Scientist: The target is a VapC family toxin from a type II toxin-antitoxin system of an Acidobacteriota bacterium: MDEGRVRAVTSALTLLETLVVPYRNTDVSLAARYEKLLTESRGLQLIEIDRPLLRHAAQLRAVAGVKTPDALQLAAGMIGGCKVFLTHDRKLPPIGGLHVLQLGSYL

The starting design is a 75-residue minibinder: SLSRKDEERIVDRLIKFYNENKHLSPEEFVRRLFSLLLELSEEFPVSFLYFVKAREKGPPDVSVGFRARGEEDDN

Here is the predicted structure of the unmutated complex.
């Protein structure tokens, strides 16, 4: 098994955003399954929110006025070298160097 | 690296996935999303960045970014 290949990454923000609803519903079993899925899936990696990411997100907030979760997503995409970013979130503005595509335009 | 035609194919696959699976339970949706990302990364020379936000009702909010994969991505 090739456990060392990383094909998709996510920020630790995804863990937070995935766990809110299970915890609100007191569904500890579902929360545990989501955490296992996000942290233990072969080919997927969850990366920590570090200071470089936070600095980029702060700059995006200062320039574009986006809220912190959006700023973290965009900053992660830019740092990670993404060229295309497909999102359902209509509040994400176009950011230079990153081709943001809205799911709503294709549905 | 990644041609524009391949970029469009990847986007089309993700949109099709969302439309075909948005009525599944959120957990099954996420499991199938991850399987698709891995499948696409084998079919195309790409690496993915993803975000998922669970909602109380309706399908999860999803964001997916991708870039051409270099040799460093295979480590």
């Amino acid at each position: 098994m090739d456990e060392g290949r990383v094909r998709a990454v996510t920020s630790a923000l995804t863990l937070l955003e995935t766990l809110v609803v299970p915890y609100r519903n007191t569904d500890v079993s579902l929360a545990a399954r989501y955490e296992k899925l996000l942290t233990e899936s072969r080919g997927l990696q969850l990366i920590e929110i570090d200071r470089p990411l936070l600095r980029h997100a702060a700059q995006l907030r200062a320039v574009a006025g986006v809220k912190t979760p959006d700023a973290l997503q965009l900053a992660a995409g830019m740092i990670g070298g993404c060229k295309v970013f497909l999102t359902h979130d209509r509040k994400l503005p176009p950011i230079g160097g990153l081709h943001v595509l809205q799911l709503g335009s294709y549905l | 690296s990644l041609s524009r035609k391949d970029e469009e194919r990847i986007v089309d696959r993700l949109i099709k996935f969302y439309n075909e699976n948005k009525h599944l339970s959120p957990e099954e949706f996420v499991r199938r999303l991850f399987s698709l990302l891995l499948e696409l990364s084998e079919e195309f020379p790409v690496s993915f960045l993803y975000f998922v936000k669970a909602r109380e009702k309706g399908p999860p909010d999803v964001s997916v970014g991708f870039r051409a994969r270099g040799e460093e991505d295979d480590n």

How does it sit?

Colleague: The complexes are models, so every structure and outcome is predicted rather than measured. The binder's first strand pairs with the target strand at Arg7 and Val9, and its second runs along target Lys83 to His88. Its first helix rests on target Leu86, Leu101 and Tyr106, while its second stretches from target Leu30 past Leu37 to Arg7.

Scientist: What happens with binder substitutions Glu27 to Tyr and Ser47 to Ile?

Colleague: Glu27, in the second helix, lies against target Leu30 and Tyr34 and forms a salt bridge with Arg33. Ser47, in the first strand, grazes target Val6 and Arg7. Predicted affinity increases, and this variant becomes the parent. Tyr27 gives up the salt bridge but reaches target Leu37, and Ile47 rests on target Arg7. Added nonpolar contact probably helps, though neither substitution is isolated.

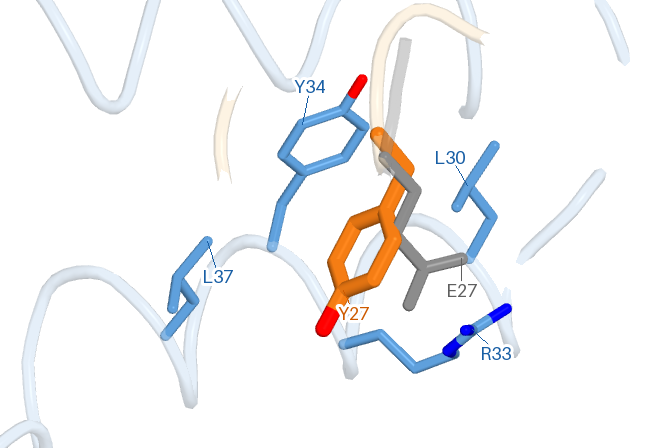
Glu27 to Tyr, with the old side chain gray, the new one orange, and target Leu30, Arg33, Tyr34 and Leu37 blue. Throughout, dashed lines are the polar contacts of just the one model drawn; the description keeps to bonds found in a majority of the models.

Scientist: And Glu42 to Asp, Val52 to Gly and Glu56 to Asp?

Colleague: Glu42 brushes target Arg7, Val52 sits on target Thr18, and Glu56 meets target Val21 and Arg24. Predicted affinity is about the same, so the parent stays. Asp42 and Asp56 form salt bridges with target Arg7 and Arg24, respectively. The new bridge to Arg7 may offset the packing lost by shortening side chains.

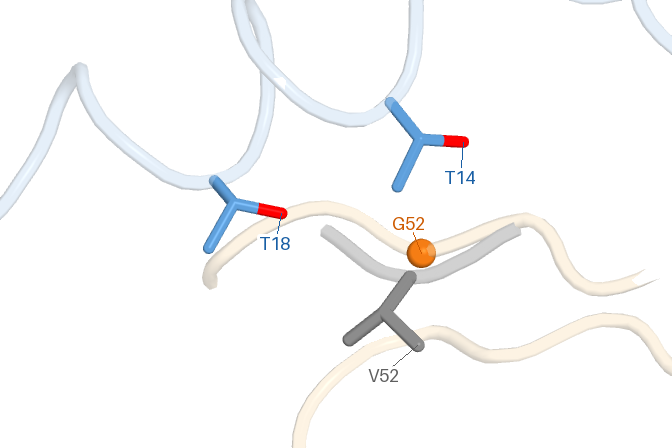
Val52 to Gly beside target Thr14 and Thr18.

Scientist: What about Val64 to Ile, in the second strand?

Colleague: Val64 makes a backbone hydrogen bond with target Leu86. The variant comes out level in the prediction and is not kept. Ile64 makes the same bond, as suits another beta-branched residue.

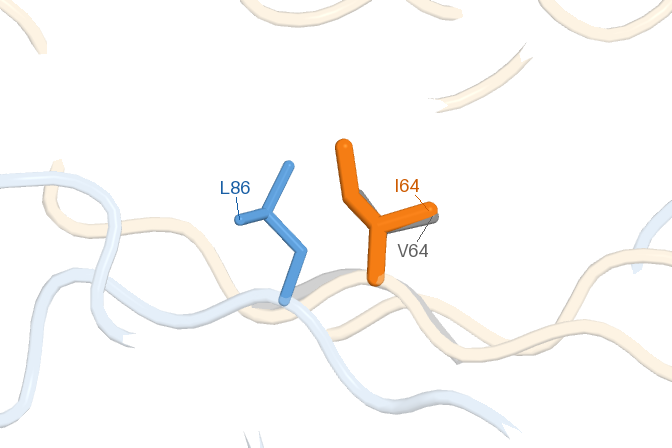
Val64 to Ile beside target Leu86.

Scientist: And Val64 to Phe, at that same backbone contact?

Colleague: The modelled interaction is essentially unchanged, and valine stays. Phe64 keeps the bond and lays its ring on target Leu86, without evident benefit.

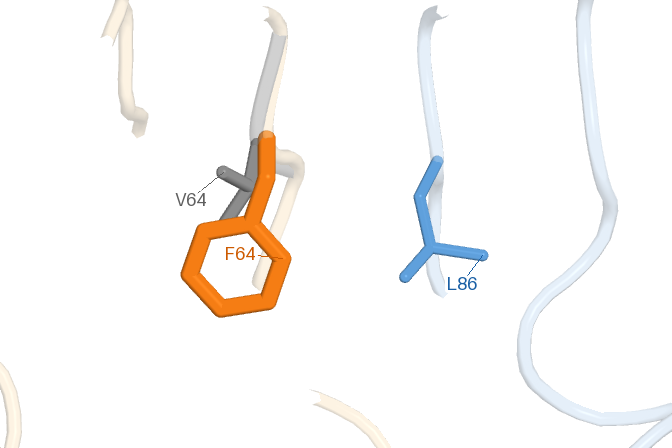
Val64 to Phe next to target Leu86.

Scientist: How do Val46 to Ile, Phe51 to Leu and Val64 to Ala fare?

Colleague: Val46 skims target Arg7, Phe51 lies on target Gln73 and Phe85, and Val64 pairs with target Leu86. Predicted affinity decreases sharply. The binder shifts, Leu51 misses target Phe85, and binder Val62 loses its backbone bond to target His88. Smaller side chains may undermine both strands, but their effects cannot be separated.

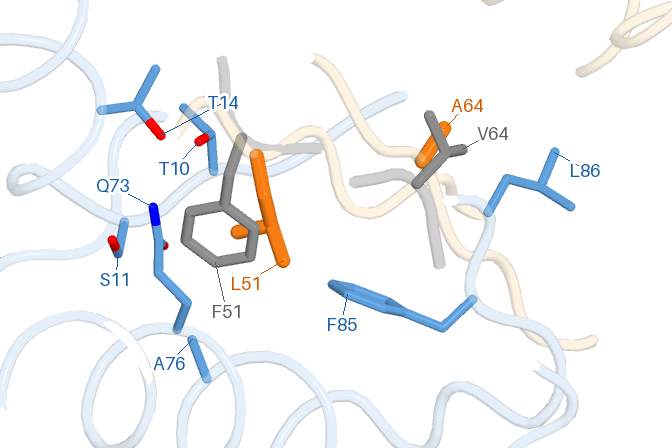
Phe51 to Leu and Val64 to Ala, with target residues including Gln73, Phe85 and Leu86.

Scientist: What about Tyr27 to Lys with Gly65 to Asn?

Colleague: Tyr27 covers target Leu30, Arg33, Tyr34 and Leu37, while Gly65 lightly touches target Cys82, Val84 and Phe85. This variant comes out far behind in the prediction, with no reliable placement on the target. Lysine might repel target Arg33, or asparagine might crowd the strand.

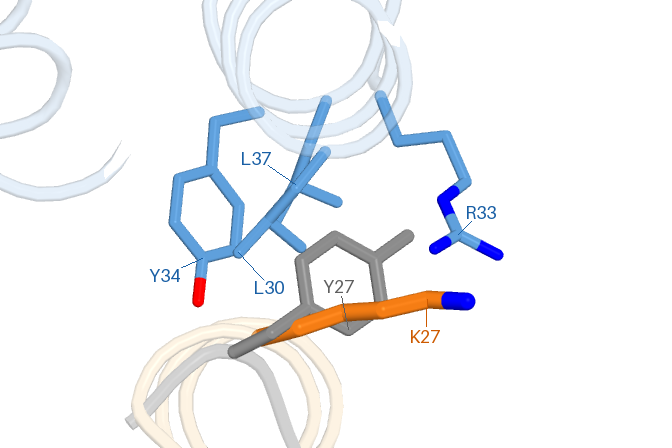
Tyr27 to Lys with target Leu30, Arg33, Tyr34 and Leu37.

Scientist: And Leu38 to Val, in the second helix?

Colleague: Binder Leu38 leans on target Arg7 and Gly43. Predicted affinity holds steady, and the parent remains. Val38 keeps only Arg7, suggesting that the Gly43 contact matters little.

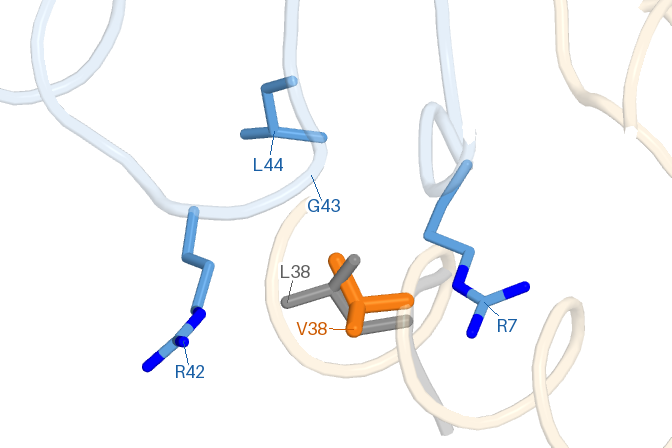
Leu38 to Val near target Arg7, Arg42, Gly43 and Leu44.

Scientist: What does Glu7 to Leu do?

Colleague: Glu7, in the first helix, hardly reaches target Val84. The modelled interaction gets weaker. Leu7 does settle against Val84, so the contacts do not explain the loss.

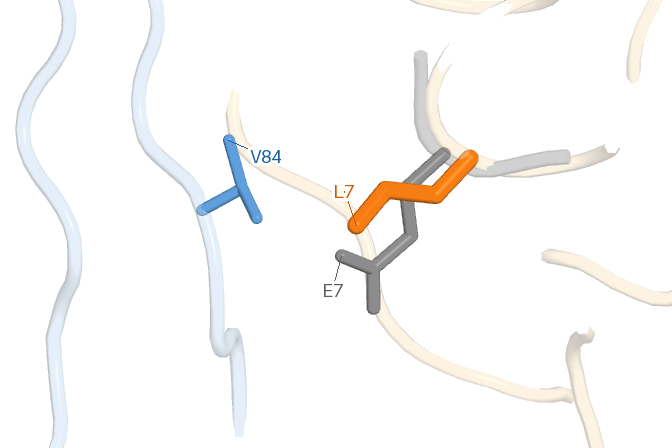
Glu7 to Leu beside target Val84.

Scientist: And Tyr27 to Met with Asp61 to Thr?

Colleague: Tyr27 spans the target helix from Leu30 to Leu37, and Asp61 grazes target His88. The prediction is about even, so neither is kept. Met27 holds that helix except for Leu37, and Thr61 rests on target His88. A large uncharged side chain may be enough at binder position 27.

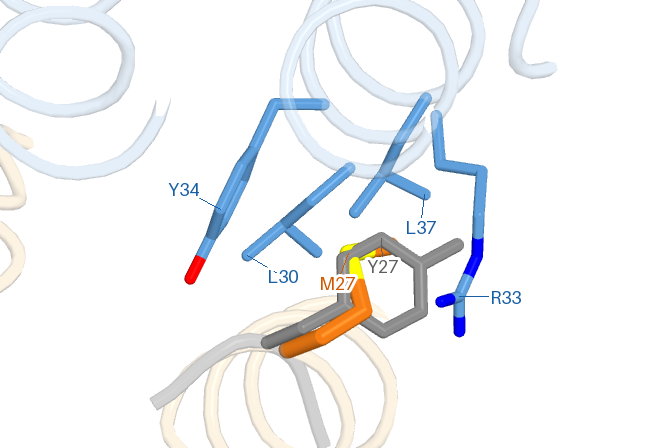
Tyr27 to Met against target Leu30, Arg33, Tyr34 and Leu37.

Scientist: What about Phe34 to His?

Colleague: Phe34, in the second helix, sits on target Leu37 and Leu44. The modelled interface improves, making this the parent. His34 touches the same leucines, while binder Val52 gains a backbone hydrogen bond to target Thr14. The smaller, more polar ring may let the neighbouring strand settle, though its own contacts offer no clear explanation.

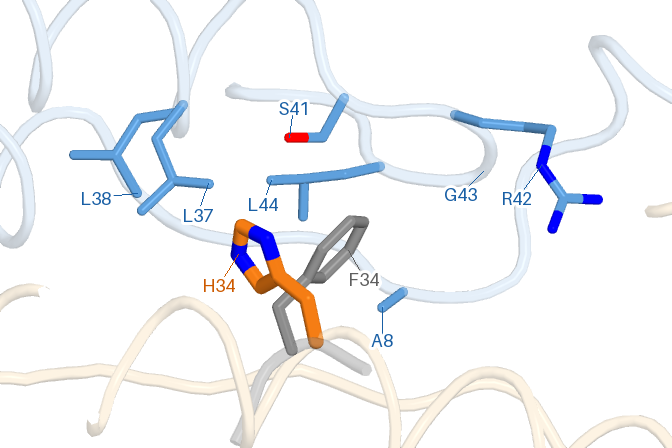
Phe34 to His among target residues including Leu37, Ser41, Arg42 and Leu44.

Scientist: And Leu49 to Tyr, in the first strand?

Colleague: Leu49 nestles against target Val9, Ala76 and Cys82. Predicted affinity scarcely moves, and the parent stays. Tyr49 also reaches target Gly77 and Gly80, but binder Phe66 loses its backbone bond to target Lys83, which may cancel the gain.

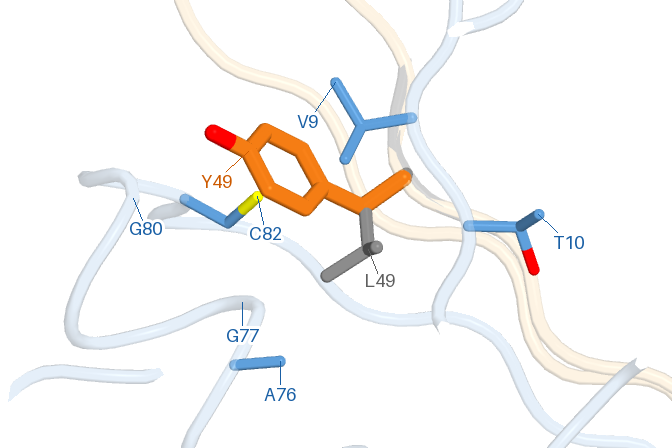
Leu49 to Tyr with target Val9, Thr10, Ala76, Gly77, Gly80 and Cys82.

Scientist: What if Leu49 to Tyr comes with Tyr50 to Pro and Val64 to Ile?

Colleague: Leu49 and Val64 sit as before. Tyr50 makes backbone hydrogen bonds to target Val9 and Thr10 and touches Thr10 and Leu44. Predicted affinity is higher, and all three enter the parent. Tyr49 extends to target Gly77 and Gly80, and Ile64 still pairs with target Leu86. Pro50, lacking an amide hydrogen, loses the Val9 bond but rests on target Ala8. The other two substitutions were neutral separately, so proline's rigidity may be what helps, alone or in combination.

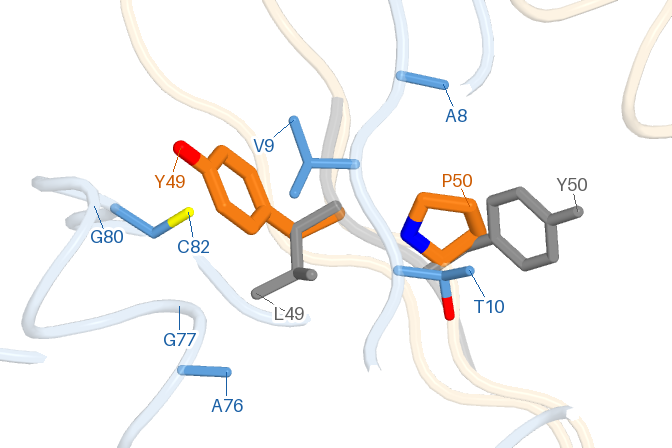
Leu49 to Tyr and Tyr50 to Pro, with target residues including Ala8, Val9, Gly77 and Gly80.

Scientist: How about Leu38 to Ile, Ile47 to Asn and Phe66 to Tyr?

Colleague: Binder Leu38 and Ile47 both touch target Arg7, and Phe66 lies over target Val84 and Leu86. Predicted affinity is much lower, and the model finds no dependable arrangement. Adding polarity at two packing positions could be responsible, as could beta branching in the helix.

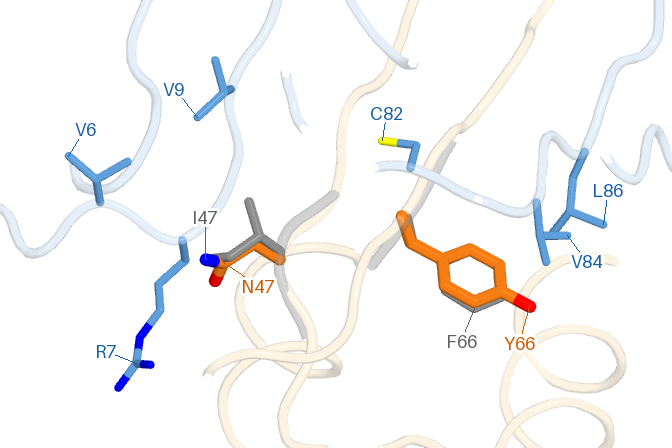
Phe66 to Tyr and Ile47 to Asn, with target residues including Arg7, Val84 and Leu86.

Scientist: And Pro50 to Ser with Lys53 to Asn?

Colleague: Pro50 contacts target Ala8 and Thr10, and Lys53 lies along target Glu17. The modelled interface deteriorates greatly. Ser50 restores the backbone bond to target Val9 but leaves Ala8. Asn53 still touches Glu17, yet binder Ala54 loses its backbone bond there. A looser strand is one possible cause.

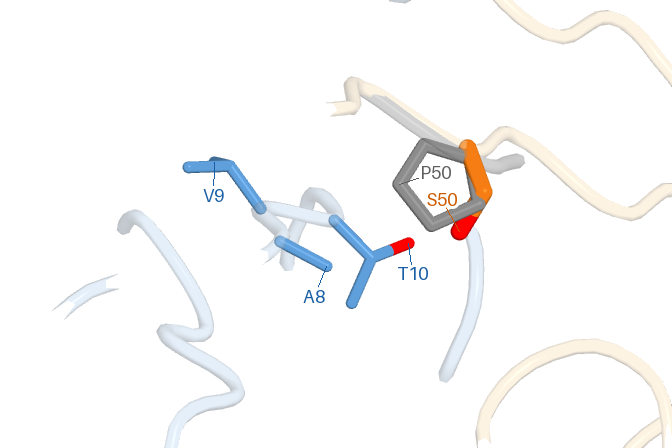
Pro50 to Ser beside target Ala8, Val9 and Thr10.

Scientist: What about Val11 to Trp with Ile47 to Tyr?

Colleague: Val11, in the first helix, meets target Leu86 and Leu101, and Ile47 meets target Arg7. The modelled interaction gets far weaker. Trp11 adds target Val84, while Tyr47 moves from Arg7 to target Val6. Either ring may be too bulky for its site.

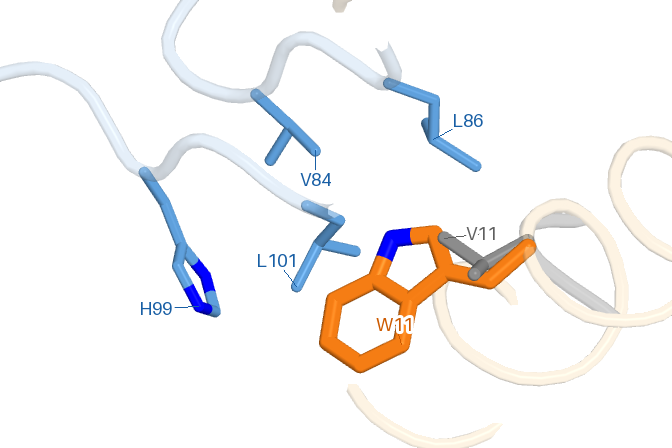
Val11 to Trp among target Val84, Leu86, His99 and Leu101.

Scientist: And His34 to Tyr, Glu42 to Lys and Val62 to Ile?

Colleague: In this parent, His34 touches target Ser41 and hydrogen-bonds to the backbone of target Arg42. Glu42 has no lasting partner, and Val62 meets target His88 and Leu103. Predicted affinity decreases. The new tyrosine lies on target Leu37, Leu38 and Leu44, Lys42 touches target Arg7, and Ile62 keeps valine's contacts. The lost hydrogen bond or the adjacent positive charges may be to blame.

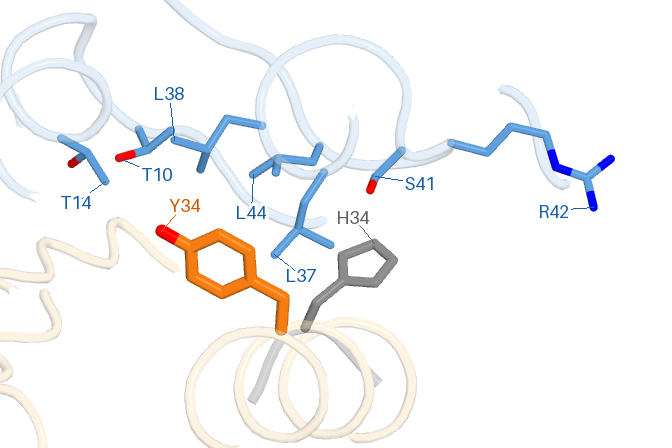
His34 to Tyr, with target residues including Leu37, Leu38, Ser41, Arg42 and Leu44.

Scientist: What does Pro50 to Thr do alone?

Colleague: Pro50 rests on target Ala8 and bonds to Thr10. The variant comes out behind in the prediction. Thr50 regains the bond to target Val9 but loses Ala8, and binder Phe51 slips off target Thr10, Ala76 and Phe85. That suggests proline helps position the neighbouring ring.

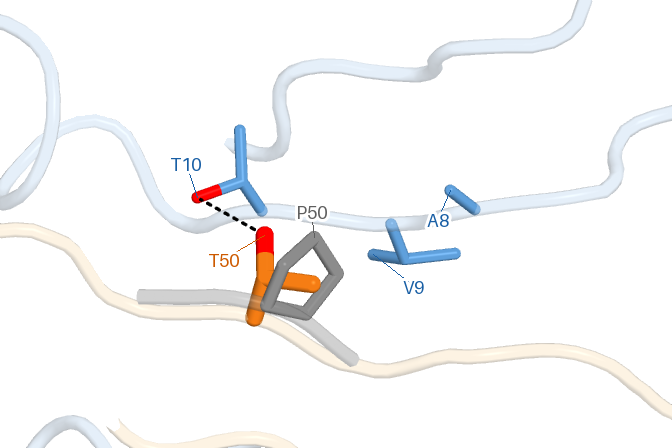
Pro50 to Thr beside target Ala8, Val9 and Thr10.

Scientist: And Glu7 to Ser with Arg67 to Gly?

Colleague: Glu7 skims target Val84, while Arg67, in the second strand, bonds to the backbone of target Gly80 and covers Gly81. Predicted affinity is far lower. Ser7 has no stable contact, and Gly67 only brushes the target loop. Losing arginine's hold and loosening the strand is a plausible cause, though Ser7 may contribute.

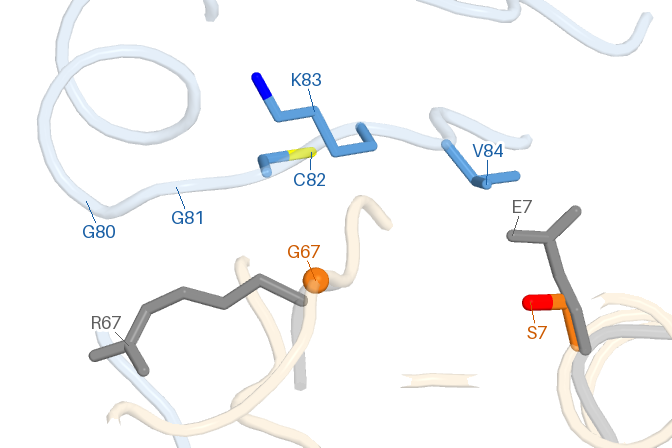
Arg67 to Gly and Glu7 to Ser along target Gly80 through Val84.

Scientist: What about Arg55 to Leu with Arg69 to Gly?

Colleague: Both are in binder loops. Arg55 grazes target Val21 and His88, and Arg69 lies against target Arg7 despite their like charges. The variant falls far behind in the prediction. Its placement is too uncertain for contacts to explain why.

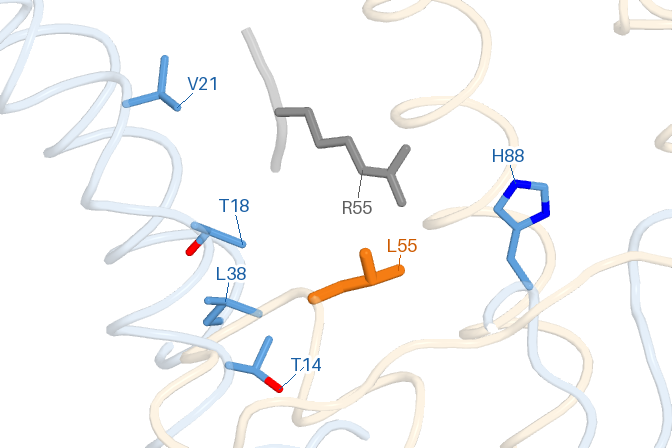
Arg55 to Leu, overlaid on the parent's pose, with target residues including Val21 and His88.

Scientist: Which design is best overall?

Colleague: The one carrying Tyr27, His34, Ile47, Tyr49, Pro50 and Ile64, with a confidently modelled interface and far higher predicted affinity than the start: SLSRKDEERIVDRLIKFYNENKHLSPYEFVRRLHSLLLELSEEFPVIFYPFVKAREKGPPDVSIGFRARGEEDDN

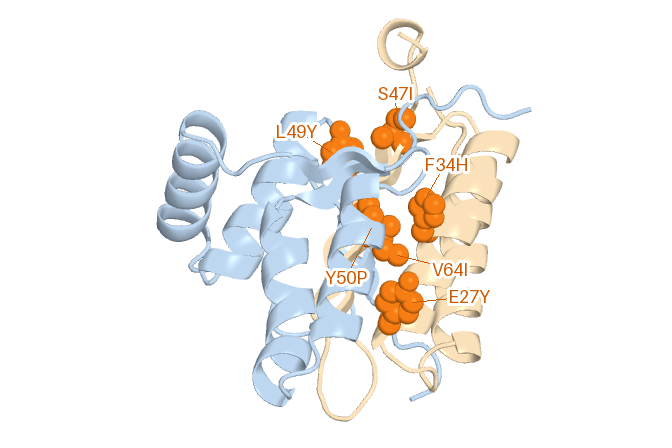
The final complex, with the target pale blue, the binder pale orange and side chains that differ from the start as orange spheres.

Scientist: So what does this target want from a binder?

Colleague: The predictions favor two strands paired with the target backbone, around Arg7 to Val9 and Val84 to His88. On the first, they favor Ile47 against target Arg7, leucine or tyrosine at 49, rigid Pro50 over target Ala8, and aromatic Phe51 by target Phe85. On the second, they favor keeping Gly65, nonpolar Phe66, and Arg67 for its bond to target Gly80, while position 64 accepts valine, isoleucine or phenylalanine. In the binder's helices, they favor compact Val11, a large uncharged residue at 27, and histidine at 34, within reach of the target Arg42 backbone.

They argue against leucine at binder position 7 and threonine at 50. Less certainly, because those substitutions came in groups, they disfavor bulky rings at 11 and 47, lysines facing target arginines, and removing Arg55 and Arg69. Extra contacts alone do not ensure higher predicted affinity.